Our target is a transglycosylase SLT domain-containing protein from an Altiarchaeales archaeon, possibly just one domain of it. The site is a mostly helical surface, with hydrophobic side chains flanked by charged ones.

Here is the target: MAVKITQGCQEREREIREFIEEHSNIFDIDPNLVRALITQESRFKAEAVSPTGAYGLGQFTGIGARQVQNIAAMSDCPDSLELDTFAKQDASQPDVGIKAICATLWWLFNKKYGRVEDKRVQLEAVLTFYNSGGRPAALVVKHGGHDKALPFIEEMPSRYKSQSERYAPEVALWYIAWHELLKPQTTPIQTKLPHDPFIREDHTSLDVRYRALIESLRLLGAEDDDVDVMIDIREGATEVTLIVPGEFFSHVRN

And here is our starting nanobody, the first reference: QVQLQESGGGLVQPGGSLRLSCAASGRTSGILGMSWFRQAPGKEREFVAVALWIDGITFYADSVQGRFTVSRDDAKNTVYLQMNSLKPEDTAVYYCAIKILGSGGSIEEYWGQGTQVTVSA

In silico complex, binder last:
Amino acid sequence: MAVKITQGCQEREREIREFIEEHSNIFDIDPNLVRALITQESRFKAEAVSPTGAYGLGQFTGIGARQVQNIAAMSDCPDSLELDTFAKQDASQPDVGIKAICATLWWLFNKKYGRVEDKRVQLEAVLTFYNSGGRPAALVVKHGGHDKALPFIEEMPSRYKSQSERYAPEVALWYIAWHELLKPQTTPIQTKLPHDPFIREDHTSLDVRYRALIESLRLLGAEDDDVDVMIDIREGATEVTLIVPGEFFSHVRN
Amino acid sequence: QVQLQESGGGLVQPGGSLRLSCAASGRTSGILGMSWFRQAPGKEREFVAVALWIDGITFYADSVQGRFTVSRDDAKNTVYLQMNSLKPEDTAVYYCAIKILGSGGSIEEYWGQGTQVTVSA
């Protein structure tokens, strides 16, 4: 699976970057991890509301909002202002919504999983908890990583699963991508991660179908800068995969 | 601290093959990925390939896609770059880099010293 930070995500991130930098600094969380989590949850669409009632940049539920209030009550919480009355709908406000994300991550890293010594295992447990709760995250810790825990997570009742059992690895990929995009650049060592899959030599036919697919998504309400296209070319076939928020589909080439 | 040990560079004729290795030692818990970069004389350093520990994902620069293969050995914390169908334009110093989680959970980056690959008739 390839990941690409779209132009739309980058533009929306720039509009709220100040809040990300401020609150991540206060809570001592890497701002690119905050960006990664917001990318996975909402693609930086502050007004996002899921079918199950999760709100805002961090897709807070009522349970998540209650946890934020509990964190705000801790004597060592770095900044409790406005979090003691945090409701899930407040997650749509970038300032307090990002603060709530940072407070939640601070609690997960420093309290819930503060004793996990392997940093990758700790990150994977934190991310798994954020999406799926304590039981799947406990398996990540118990088995020493998400990849080792995955067979046991797959056996859990569906109420403990997200739409993607790959949430933690996907957020970690976003984390690396934001790190590469925003790290200070120095000549000559500046490099970029590859983006875009390649298009086969017969681009005219693919280009026409690609534009038709994009136009169809626009008519269905997808924004131009939120659509990402990957061409996955396998032996004897060409597929076009479109990545849209929460959905994608493929088209088999003739 | 993380130390990177590169090996496998050398002189080869066009169309030939080489296999580079990069072994990480020291503090190796928390590896997110290991990558290869190269720098030809008078040019900027450019990305070649990456092996991510996440799901075994690999990425390649367009100029090497289909000719180079990156692989890893998790037990040895080592990444390999198999370079086939080498061309004179592949001549460069090849560098290994690692992304690893540090204290506080932030991403840290370490680089090797580089190994020379020369493709010449």

Both chains are numbered sequentially, without antibody conventions. Every structure and binding outcome here is a computed prediction, not an assay measurement.

We begin with p.Phe59Tyr/p.Ser106Ile. The binder's Phe59, in CDR2, grazes target Met1, and its Ser106, in CDR3, brushes target Asp30 and Tyr175. If we introduce this pair, we see far looser predicted binding. No reliable placement emerges, and such faint original contacts do not explain why.

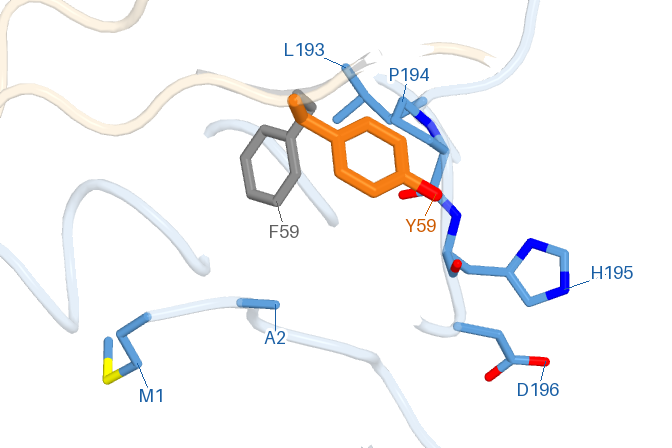
Here p.Phe59Tyr is laid onto the reference pose near target Met1 and Ala2, with the old side chain gray, the new one orange and target residues blue. Here and below, any dashes link polar atoms that lie close in one sampled model; a bond that most other predictions lack is treated as absent in the text.

Next is p.Ser106Asn/p.Glu109Ser. Alongside the lightly engaged Ser106, CDR3's Glu109 forms a salt bridge with target Lys183, while lying near the like-charged Glu180. This variant seems, in the prediction, to bind far less strongly than the reference. Its position is unresolved. Losing the bridge may outweigh any relief from repulsion, though Asn106 could also contribute.

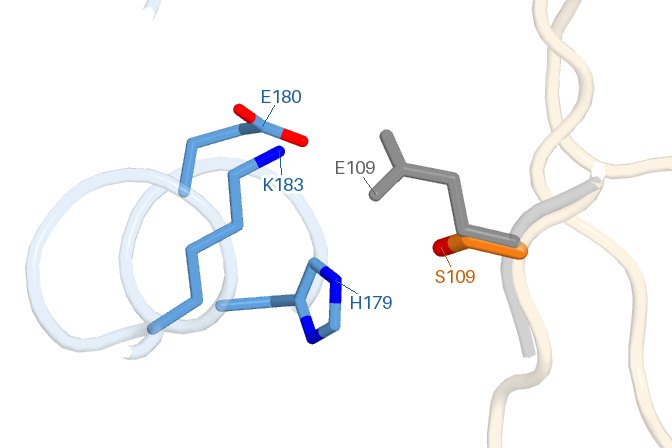
We see p.Glu109Ser on the reference pose, beside target His179, Glu180 and Lys183.

Now take p.Leu101Ser/p.Gly105Ala, both in CDR3. Leu101 rests against target Lys119, Leu123 and Tyr175, and Gly105 makes a backbone hydrogen bond to Tyr175. The pair appears to compromise predicted binding severely, leaving no trustworthy complex. Small, polar serine probably cannot replace leucine's hydrophobic contact, although the alanine is not tested separately.

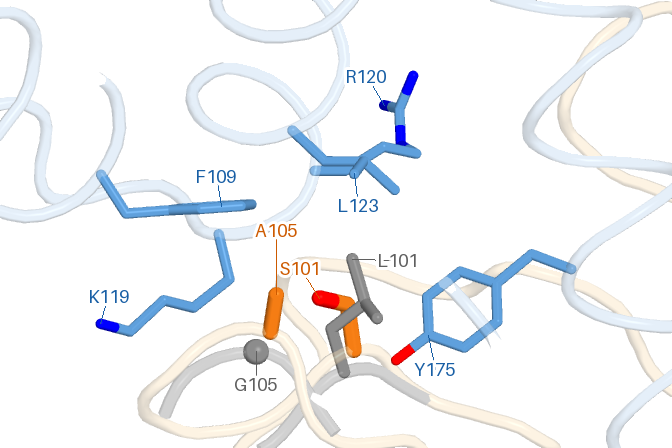
The reference pose carries p.Leu101Ser/p.Gly105Ala near target Lys119, Leu123 and Tyr175.

In p.Ile31Asn/p.Gly105Leu, we change CDR1's Ile31, which skims target Arg120, and that same hydrogen-bonding glycine. This form is predicted to grip about as tightly, so the reference stays. The binder repositions, Asn31 still skims Arg120, and Leu105 keeps the backbone bond while reaching target Phe109. Apparently position 105 has room for a side chain, which points toward Ser101 in the previous variant.

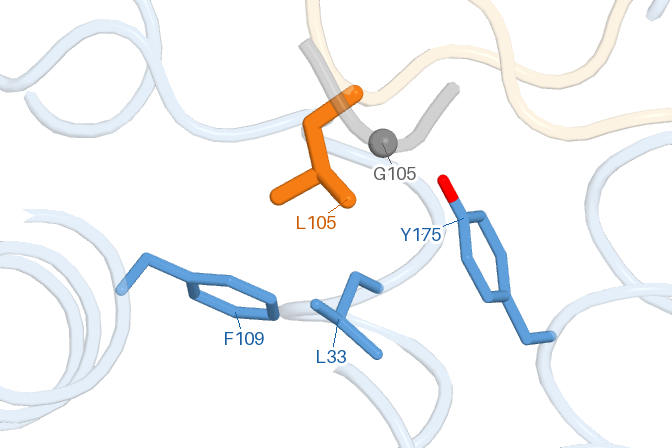
Here is p.Gly105Leu with target Leu33, Phe109 and Tyr175.

Consider p.Leu32Asn/p.Ser103Val. CDR1's Leu32 leans on target Ile176, while CDR3's Ser103 has no lasting partner. With these substitutions, we see much looser computed binding and no dependable arrangement. A polar amide against isoleucine is the likelier culprit, but the valine is not ruled out.

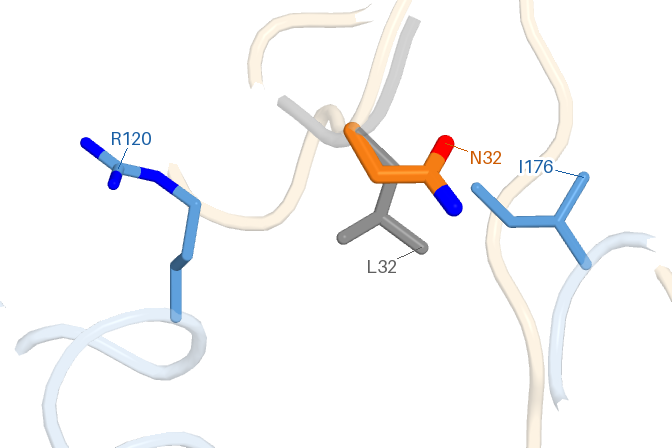
We lay p.Leu32Asn onto the reference pose, by target Arg120 and Ile176.

Then comes p.Phe59Trp/p.Leu101Asn/p.Gly105Leu, revisiting the binder's touch on target Met1, its leucine against Lys119, Leu123 and Tyr175, and its backbone bond to Tyr175. This variant is predicted to bind much less strongly, and cannot be placed with confidence. Since Leu105 is tolerated elsewhere, suspicion falls on another polar residue at 101, or on the bulky tryptophan.

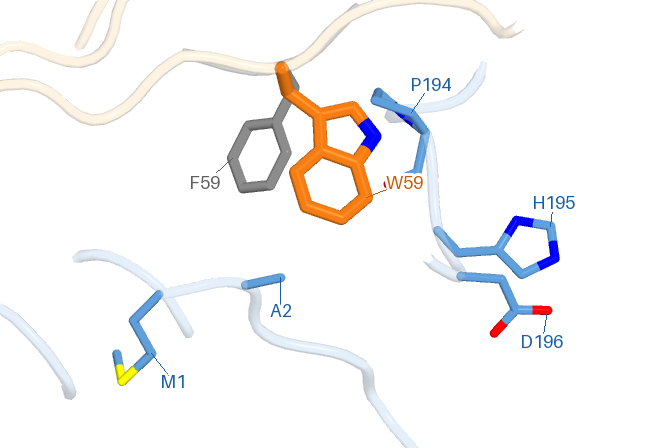
This view sets p.Phe59Trp on the reference pose, near target Met1, Pro194 and His195.

With p.Ile100Val/p.Ile107Pro we stay in CDR3. Ile100 has no consistent contact, whereas Ile107 lies across target Tyr175, Ile176 and His179. The pair appears to compromise modelled binding badly, with no credible docking. Proline restricts the backbone and removes its amide hydrogen, so it plausibly disrupts this well-connected stretch more than the conservative valine does.

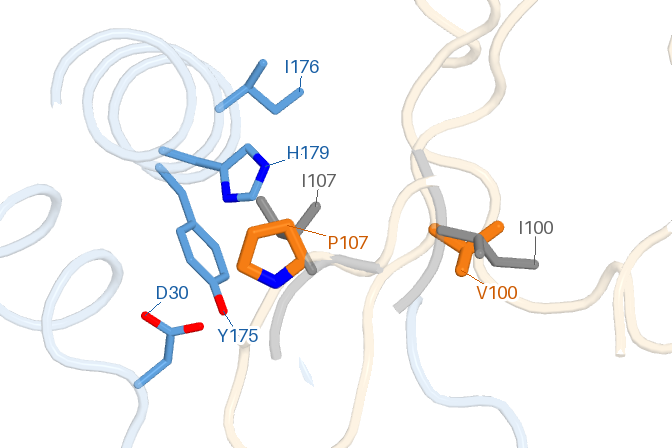
We overlay p.Ile100Val/p.Ile107Pro on the reference pose, with target Tyr175, Ile176 and His179.

Now for p.Ile31Pro/p.Ser106Asn/p.Ile107Tyr. The original residues brush target Arg120, brush Asp30 and Tyr175, and cover Tyr175, Ile176 and His179, respectively. This form is expected to grip far less tightly, and its placement is uncertain. Tyrosine may be too large at 107, but proline could distort CDR1, and Asn106 again accompanies a loss.

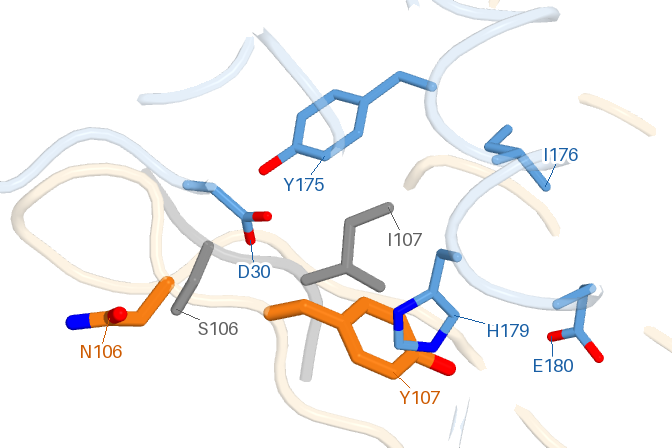
The reference pose shows p.Ser106Asn/p.Ile107Tyr beside target Asp30, Tyr175 and His179.

We turn to p.Gly30Val/p.Ile57Pro. CDR1's Gly30 just reaches target Asp118 and Arg120, and CDR2's Ile57 sits against target Leu173. Introducing both gives far looser predicted binding, without a convincing complex. Each substitution limits backbone freedom, so either loop might lose its shape.

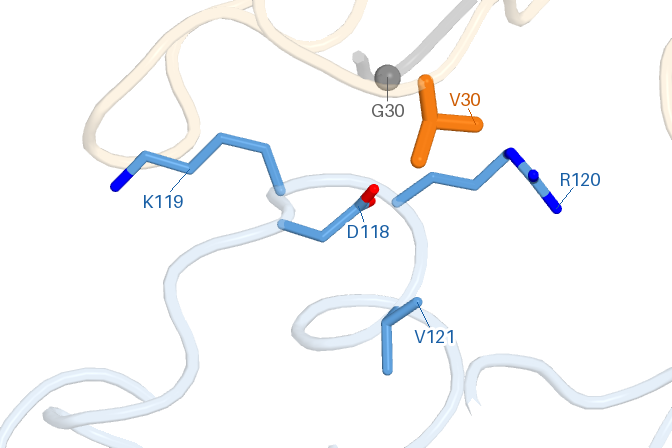
Here p.Gly30Val is placed on the reference pose, near target Asp118 and Arg120.

Next we have p.Gly56Asp/p.Ser106Arg/p.Ile107Leu. CDR2's Gly56 has no regular partner, Ser106 brushes target Asp30 and Tyr175, and Ile107 covers Tyr175, Ile176 and His179. This variant is predicted to bind more strongly, and becomes the reference. The binder settles differently, with Arg106 forming a salt bridge to target Asp28 and resting against Asp30. Leu107 keeps Tyr175 and His179 and adds backbone hydrogen bonds to Asp30 and Tyr175, while Asp56 remains unengaged. A positive charge should suit this acidic loop, but we cannot apportion the credit.

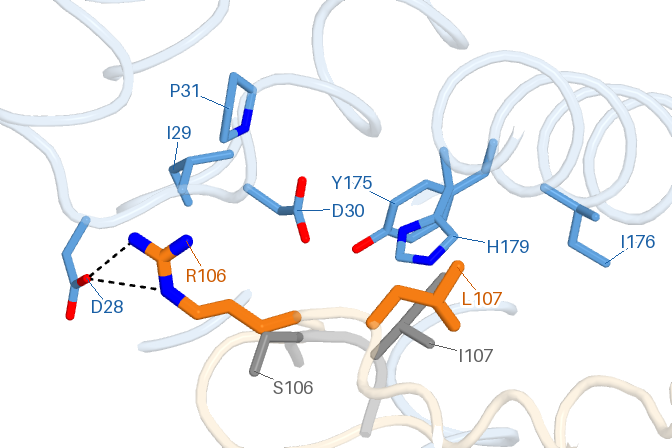
We see p.Ser106Arg/p.Ile107Leu with target Asp28, Asp30, Tyr175 and His179.

On that background comes p.Leu52Val/p.Ile57Val, in CDR2. Leu52 contacts target Leu173, and Ile57 now only grazes Arg166 and Leu173. The pair appears to boost predicted binding, and we carry it forward as the reference. The orientation adjusts, both valines meet Leu173, and Val57 also reaches Pro169. Elsewhere, binder Leu32 gains target Ala172, framework Phe37 gains Glu180, and Ile54 gains Arg120. Shorter hydrophobic side chains may let the surfaces nestle closer.

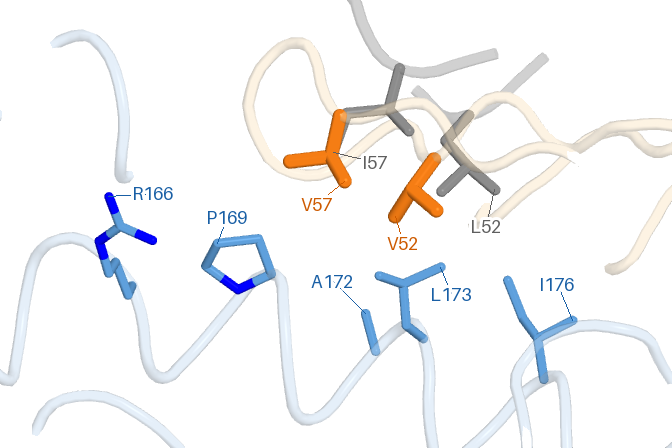
Here is p.Leu52Val/p.Ile57Val by target Pro169, Ala172 and Leu173.

Now consider p.Asp55Gly/p.Ser103Glu. CDR2's Asp55 hydrogen-bonds to target His146 and the backbone of Asp147, and presses against Pro169 and Asp147, whose negative charge it shares. Ser103 is still unpartnered. This form is predicted to grip far more tightly, and becomes the reference. Gly55 makes a backbone hydrogen bond to Asp147, neighboring Ile54 gains target His146, and Glu103 forms a salt bridge with target Lys119. Removing a repulsion and adding an attraction could both help.

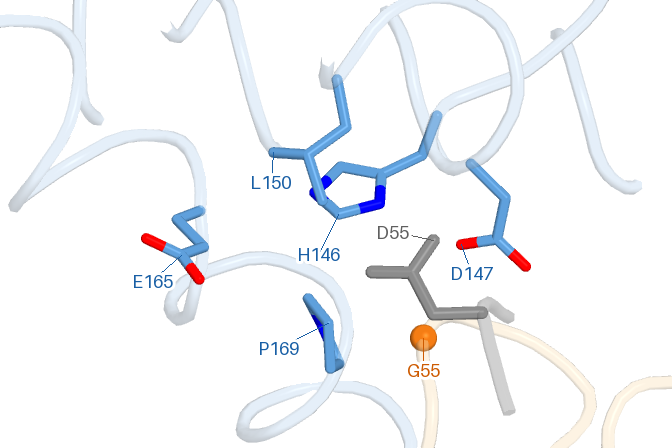
This is p.Asp55Gly beside target His146, Asp147 and Pro169.

With p.Arg106Ser/p.Leu107Ile, we restore the starting residues. Arg106 engages target Asp28 and Asp30, while Leu107 contacts Tyr175 and His179 and bonds through its backbone to Asp30 and Tyr175. What we see is roughly steady predicted binding, so the reference stays. Ser106 merely brushes Asp30 and Tyr175, Ile107 keeps the packing without the hydrogen bonds, and binder Lys99 gains packing against target Glu180. The Asp28 bridge and those bonds therefore seem dispensable in this background.

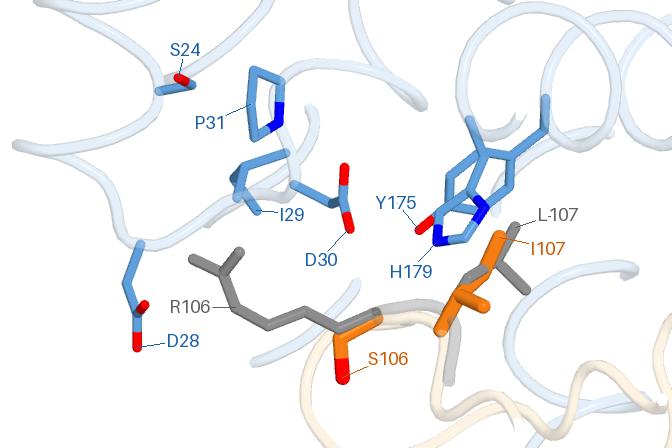
We see p.Arg106Ser/p.Leu107Ile with target Asp28, Asp30, Tyr175 and His179.

Take p.Gly55Phe/p.Arg106Thr, replacing the glycine bonded to target Asp147 and the arginine engaging Asp28 and Asp30. This variant is predicted to bind far less strongly than the reference. Phe55 meets Pro169 but loses the backbone bond, and Thr106 retains only Asp30. As the binder moves, Lys99 gains packing against target Glu180, but binder Leu32, Phe37 and Phe47 lose target Ala172, Glu180 and Met1, respectively. Because losing Arg106 is tolerated in the preceding variant, crowding by phenylalanine is the likelier cause.

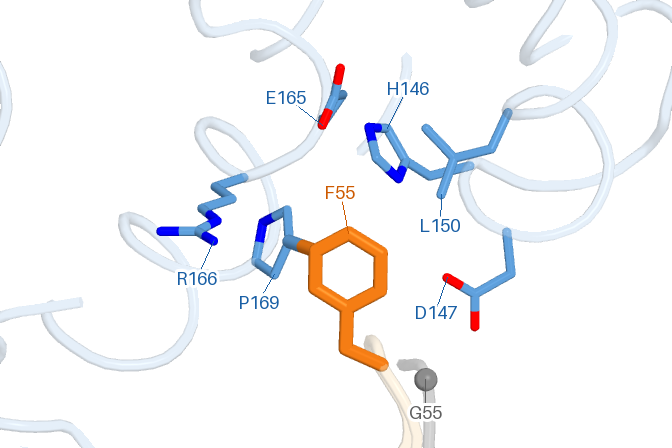
Here is p.Gly55Phe, with the old binder laid onto the new pose, near target His146, Asp147 and Pro169.

The best design overall thus carries p.Leu52Val/p.Asp55Gly/p.Gly56Asp/p.Ile57Val/p.Ser103Glu/p.Ser106Arg/p.Ile107Leu. Its interface is confidently modelled, and its predicted binding far exceeds the starting nanobody's.

Here is its sequence: QVQLQESGGGLVQPGGSLRLSCAASGRTSGILGMSWFRQAPGKEREFVAVAVWIGDVTFYADSVQGRFTVSRDDAKNTVYLQMNSLKPEDTAVYYCAIKILGEGGRLEEYWGQGTQVTVSA

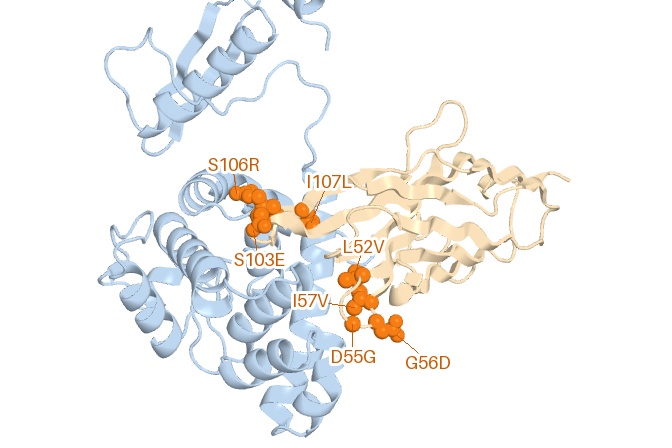
The whole final complex shows the target in pale blue and the binder in pale orange, with side chains that differ from the start as orange spheres.

So what does this target want? Remembering that substitutions always come in groups, the predictions favor hydrophobic coverage of the helix running from target Pro169 to His179, and of nearby Leu123. On the binder, that means leucine at 32 and 101, isoleucine at 54, compact valines at 52 and 57, and leucine or isoleucine at 107.

Around that core, they favor complementary charges: binder Glu103 with target Lys119, Lys99 with Glu180, Glu109 with Lys183, and framework Arg72 with Asp147. Glycine suits binder position 55, while 105 accepts glycine or leucine and 106 accepts arginine or serine.

The predictions disfavor variants with polar residues at binder positions 32 or 101, acid or bulk at 55, tyrosine at 107, or proline in the contacting loops.